A single tyrosine was the only aromatic residue at this site on a Streptomyces transcriptional regulator. It sat on a strand, in a surface of helices, strands and loops rich in arginine. The binder was a helical minibinder of 73 residues. All structures and binding effects described here were predicted by computation, and none was measured.

Target sequence: MAQRRHDPNVCGVTAAIAVIEGKWKTTLLWQLESGPHRPAELRRRVPGLTEKVLTQALREMEADGLVDRRVYDVLPLKTEYSLTPFGRDLAEALSPLSDWGHRRLDRLAHDAADTREATAS

Starting binder: SSEVIRKAEYYYDKIKEMIRREMDPEIIDGYIDYHHLLVMEAAELGEDIERIKGMGDEIFELAEELEERLARQ

In silico complex, binder last:
Amino acid sequence: MAQRRHDPNVCGVTAAIAVIEGKWKTTLLWQLESGPHRPAELRRRVPGLTEKVLTQALREMEADGLVDRRVYDVLPLKTEYSLTPFGRDLAEALSPLSDWGHRRLDRLAHDAADTREATAS
Amino acid sequence: SSEVIRKAEYYYDKIKEMIRREMDPEIIDGYIDYHHLLVMEAAELGEDIERIKGMGDEIFELAEELEERLARQ
């Protein structure tokens, strides 16, 4: 009973998933790996990304310490987003998970092809 | 009423005019980025952003259409 003063079931994976939860944050994280980007560039690189979604995702990622916003004092203001060192560490840590996901997609494609062949008549 | 919301509305109109005039896409992108900054400021301040909802999506799409049109010349 006293052993539950801190939650022993909070694992690092669960904590990491919490900060990348949602459709767009992993995609934005990887787009920013190539360097700083302006909001318009991020939207061009991520089809289907709306202003609302971009605004909310960047705001949350900034609050979680994953991205920095740099504002240049020029007219019109130039704004760039880039990964923090912490955000870059997270992006790198996700690579093995991405590899696993791609292997799963390959298995699904193979299973679909086998099913189609088995039912041909 | 919020000065940030009024600014966002002003630049939305300005950007549409710049697109209509087929101004340099790089300059237009700069103003779109500024409009996005204003939307983020409004959200950070807890403003009701319903009045400016969708403006960023519209000007982004218009700017993309312009850039595609110019690229075909």

The starting binder had no reliable pose on the target. Each step mutated the reference, meaning the best design so far, and was compared with it.

Once D33E/H36Y was introduced in helix 2, the binder was predicted to be neither tighter nor weaker. Neither the longer acid nor the larger ring produced a dependable pose, so there were no contacts to compare, and the start remained the reference.

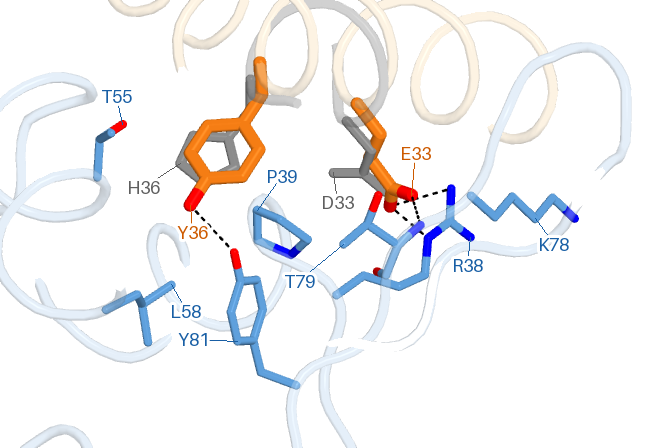
D33E/H36Y near target Arg38, Pro39 and Tyr81, with old side chains in gray, new ones in orange and target residues in blue. The close-ups each come from a single predicted structure, whose polar contacts are dashed; a bond that most other predictions lack is treated as absent in the text.

With I27E/G54R, the binder appeared to bind more tightly in the model, and this became the reference. A defined pose emerged, although Glu27 in helix 2 only grazed the target's Pro76 and Arg54 in helix 3 made no lasting contact. The contacts did not explain the gain, which may have been indirect.

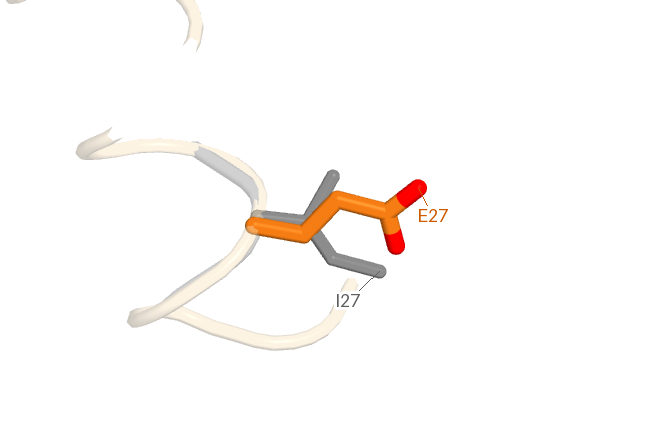
The I27E mutation, with no target residue near enough to be drawn.

Following D33E/L37F, predicted binding was greatly reduced. The binder's Asp33 had formed a salt bridge with target Arg38, rested on Pro39 and hydrogen-bonded to the backbone of Ala40, while its Leu37 had lain against the strand residues Arg69 and Val71. Both replacements were larger and may have crowded this patch, since the pose was lost.

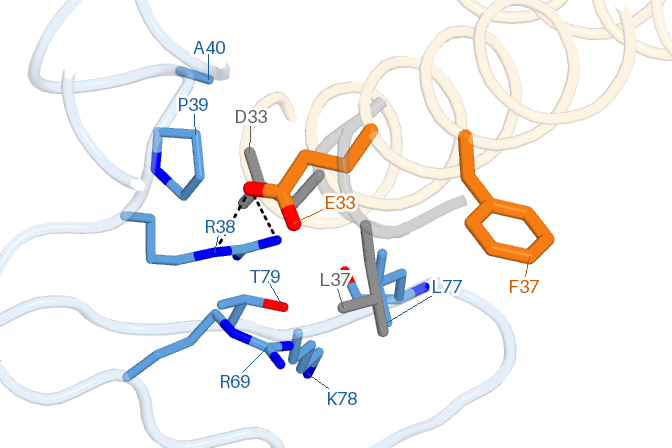
D33E/L37F with target Arg38, Pro39, Ala40 and Arg69.

Once D33I/Y34V was introduced, the binder was expected to be far weaker, again without a reliable pose. Isoleucine could not reproduce the polar bonds of Asp33, and valine offered less surface than the binder's Tyr34 had laid on the target's loop residue Leu77. Either loss could have been responsible.

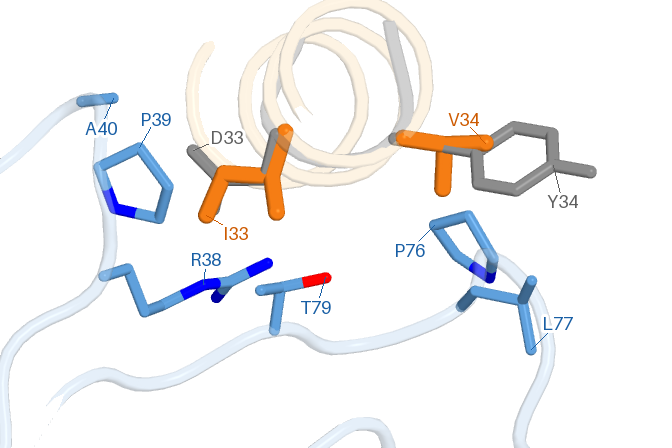
D33I/Y34V laid onto the earlier design's pose, with target Arg38, Pro39 and Leu77.

With A43N/F60M, the modelled binder held the target about as tightly, and the reference stayed. Ala43 in helix 2 had leaned on target Arg59, which asparagine only brushed, along with Thr55 and Gln56. In helix 3, methionine covered the target's Arg43 and Arg44 as Phe60 had and also reached Ala40, though the binder's Glu64 lost its salt bridge to Arg44.

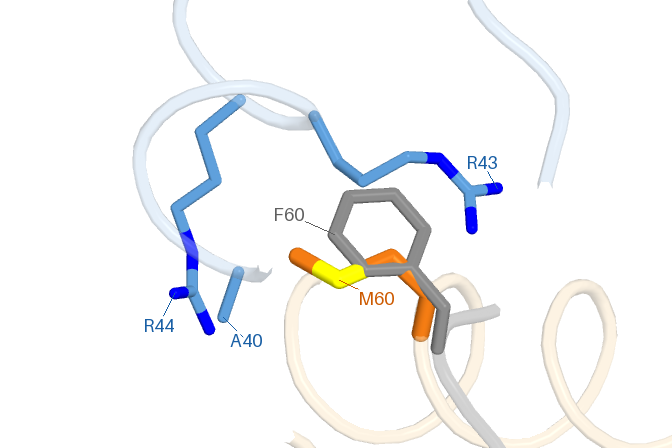
F60M against target Ala40, Arg43 and Arg44.

Following L37Q/D57Y, computed binding fell sharply and no pose could be trusted. Glutamine put a polar amide where leucine had met target Arg69 and Val71. Asp57 in helix 3 had paired with the target's Arg43, touched Thr50 and hydrogen-bonded to the Glu51 backbone, a role for which a bulky, neutral tyrosine seemed poorly suited.

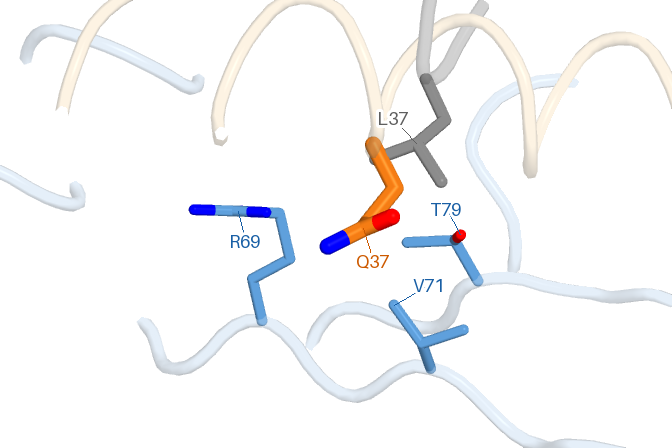
L37Q with target Arg69, Val71 and Thr79.

Once Y31I/M40L was introduced in helix 2, the binder became weaker in the prediction, and its pose uncertain. Tyr31 had rested on the target's Pro76, and Met40 on its Thr55, Leu58 and Arg59. Losing a ring against proline or fitting a branched side chain in place of methionine might each have been costly.

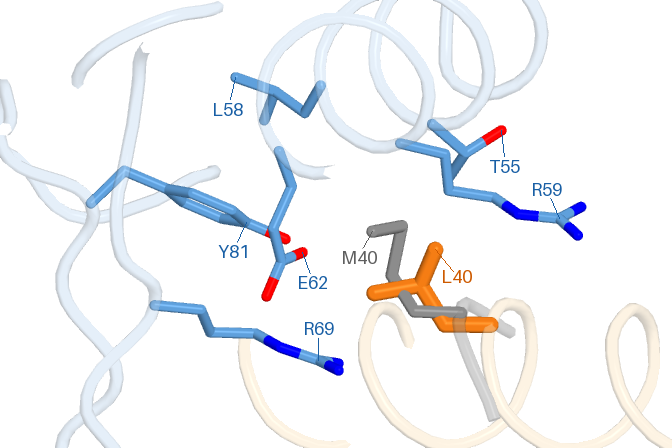
M40L among target Thr55, Leu58, Arg59 and Tyr81.

With L37T/A43Y, predicted binding was about as tight as before, so neither mutation was kept. Threonine traded leucine's contacts with target Arg69 and Val71 for Thr79, and tyrosine added Thr55 to the Arg59 contact. The backbone of binder Gly56 also gained a hydrogen bond to target Arg43. Position 37 could evidently take a small polar residue, at least in this pairing.

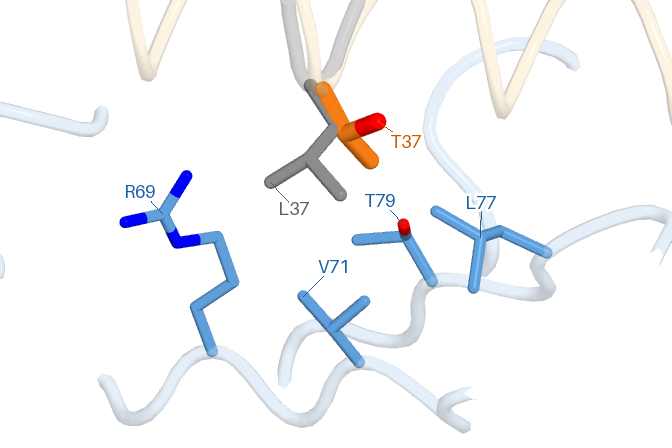
L37T with target Arg69, Val71, Leu77 and Thr79.

Following H35F/E67R, modelled binding was essentially unaltered, and the reference stood. Position 35 in helix 2 made no stable contact with either side chain. In helix 3, the salt bridge from Glu67 to target Arg44 gave way to neighbouring positive charges, while the binder's Val39 gained contact with target Glu51. That bridge therefore seemed dispensable.

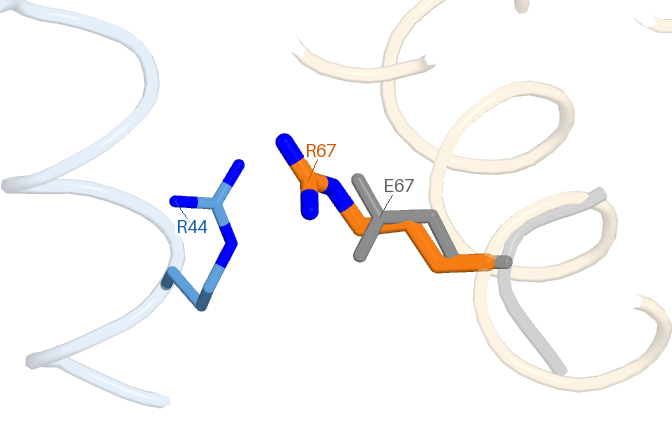
E67R beside target Arg44.

Once D13E/G30A was introduced, the binder was predicted to be tighter, and it became the reference. Position 13 in helix 1 had no steady contact before or after. Gly30 in helix 2 had only skimmed target Arg38, Pro76 and Leu77, whereas alanine settled against Pro76. The added methyl group and alanine's preference for helices were plausible reasons, but the mutations were not tested separately.

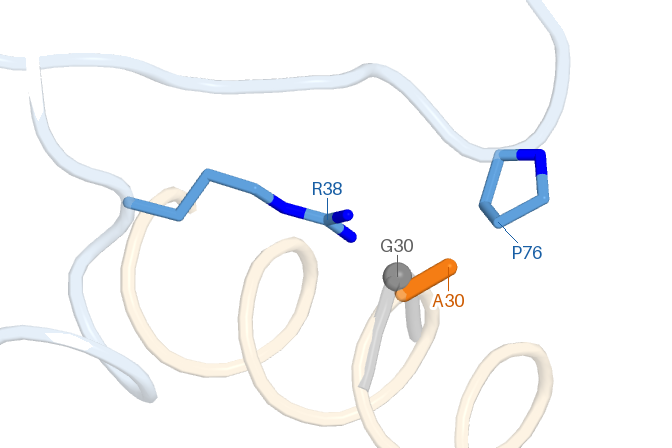
G30A with target Arg38 and Pro76.

With D57P/F60V, the binder appeared to bind less tightly in the model. Proline lost the aspartate's contacts with target Arg43, Thr50 and Glu51 and may have distorted helix 3, while valine touched Arg43 but no longer Arg44. The binder's His36 also left target Leu54, and its Lys53 left Glu51 and Lys52.

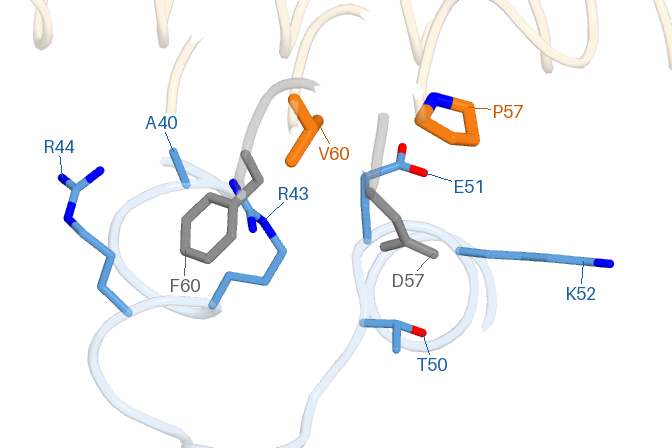
D57P/F60V with target Arg43, Arg44, Thr50 and Glu51.

Following K53A in helix 3, predicted binding was greatly enhanced, and the variant became the reference. Alanine lay against the target's Glu51 and Lys52, just as lysine had. New contacts joined binder Val39 to target Glu51, Met40 to Tyr81 and Ile49 to Thr55. Removing a long, positive side chain beside Lys52 probably relieved crowding or repulsion and let both helices seat more closely.

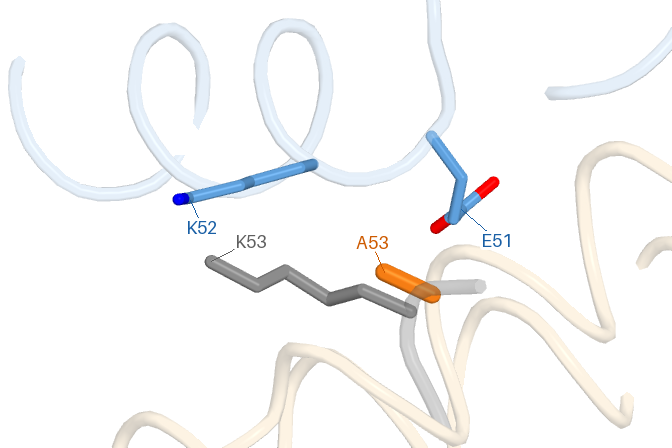
K53A against target Glu51 and Lys52.

Once F60W was introduced, the binder was expected to be neither tighter nor weaker, and phenylalanine was retained. The larger ring still covered target Arg43 and Arg44 and reached Ala40. The binder's Asp29 also met Ala40, but its Glu64 lost packing against Arg44. Extra ring area brought no net benefit.

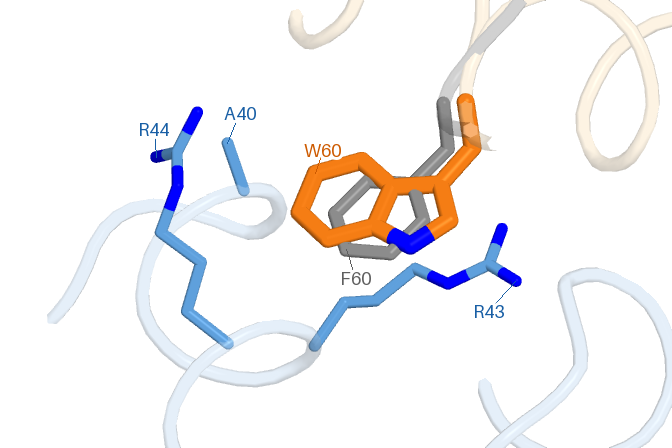
F60W against target Ala40, Arg43 and Arg44.

With D33Q/H36Y, the modelled binder held the target far less tightly. Glutamine exchanged the aspartate's contacts with target Arg38, Pro39 and Ala40 for a hydrogen bond to Thr79. His36 had nestled among the target's Pro39, Glu51, Leu54 and Tyr81, hydrogen-bonding to Glu51 and Tyr81; tyrosine kept only Pro39 and Tyr81. The binder's Asp29, Tyr31 and Val39 lost contacts too. H36Y had been part of the neutral first step, but there had then been no defined interface to disrupt.

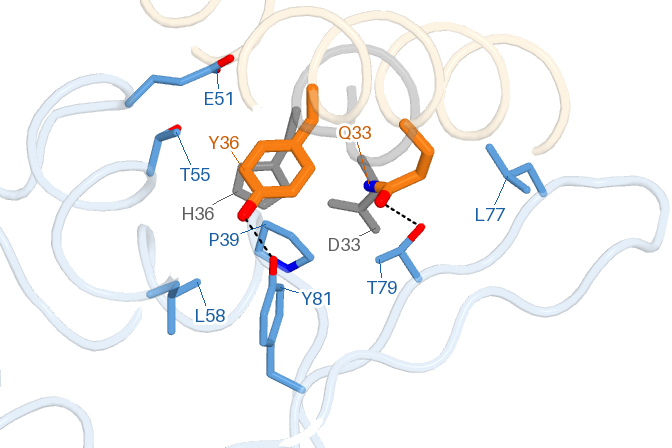
D33Q/H36Y with target Pro39, Glu51, Thr79 and Tyr81.

Following M40A, computed binding was largely unaltered, and methionine stayed. It had touched target Thr55, Leu58, Arg59, Arg69 and Tyr81, whereas alanine merely grazed Thr55, Arg69 and Tyr81. The binder's Val39 and Ile49 also lost contacts. The contacts did not explain this tolerance, a reminder that a well-surrounded side chain need not be essential.

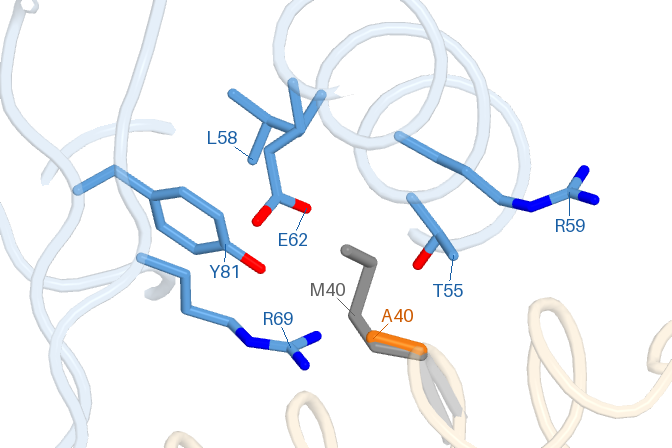
M40A among target Thr55, Leu58, Arg59, Arg69 and Tyr81.

Once D29Q/H36E was introduced in helix 2, the binder became much weaker in the prediction. The salt bridge from Asp29 to target Arg44 became a hydrogen bond. Glu36 placed a negative charge beside the target's Glu51, the former partner of histidine, and no longer reached Leu54 or Tyr81. The binder's Asp33 lost target Pro39 and Ala40, and its Leu37 lost Val71, suggesting that the helix had shifted.

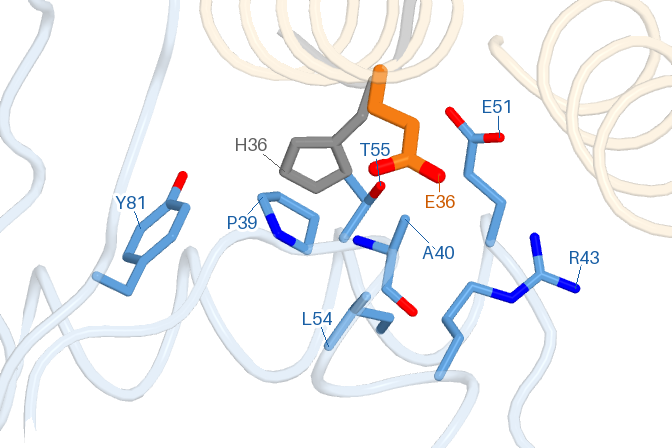
H36E with target Pro39, Glu51, Leu54 and Tyr81.

The best design overall carried I27E/G54R, D13E/G30A and K53A. It had a confidently modelled interface and was predicted to bind far better than the start.

Final binder: SSEVIRKAEYYYEKIKEMIRREMDPEEIDAYIDYHHLLVMEAAELGEDIERIARMGDEIFELAEELEERLARQ

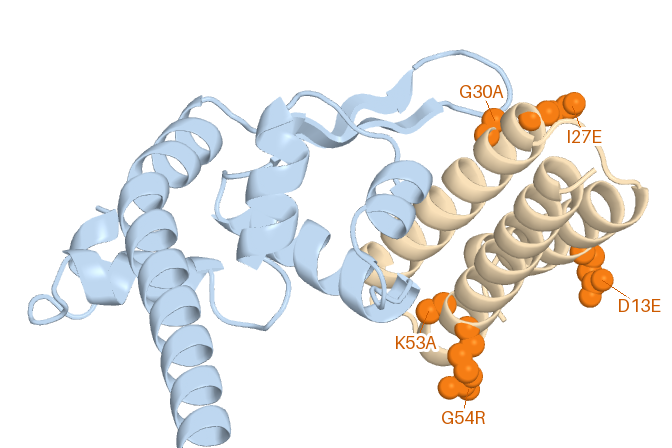
The final complex, with the target in pale blue, the binder in pale orange and side chains that differ from the start as orange spheres.

The predictions favored a binder that met this target with helices 2 and 3 and answered its positive residues with acids: Asp33 for target Arg38, Asp57 for Arg43, Asp29 and Glu64 for Arg44, and Glu50 for Lys52. They also favored binder His36 between the target's Glu51 and Tyr81, and Ala30, Tyr31 and Tyr34 against its Pro76–Leu77 loop. The clearest single preference was for a small, neutral alanine over lysine at binder position 53. Position 60 accepted several large hydrophobic residues, while positions 40 and 43 tolerated changes in size.

The changes to avoid were replacing the binder's Asp33, His36 or Asp57, especially with an acid facing target Glu51 or a proline within helix 3, and placing phenylalanine or glutamine at binder position 37. All of these came in paired mutations, so their individual costs to predicted binding remained inferences.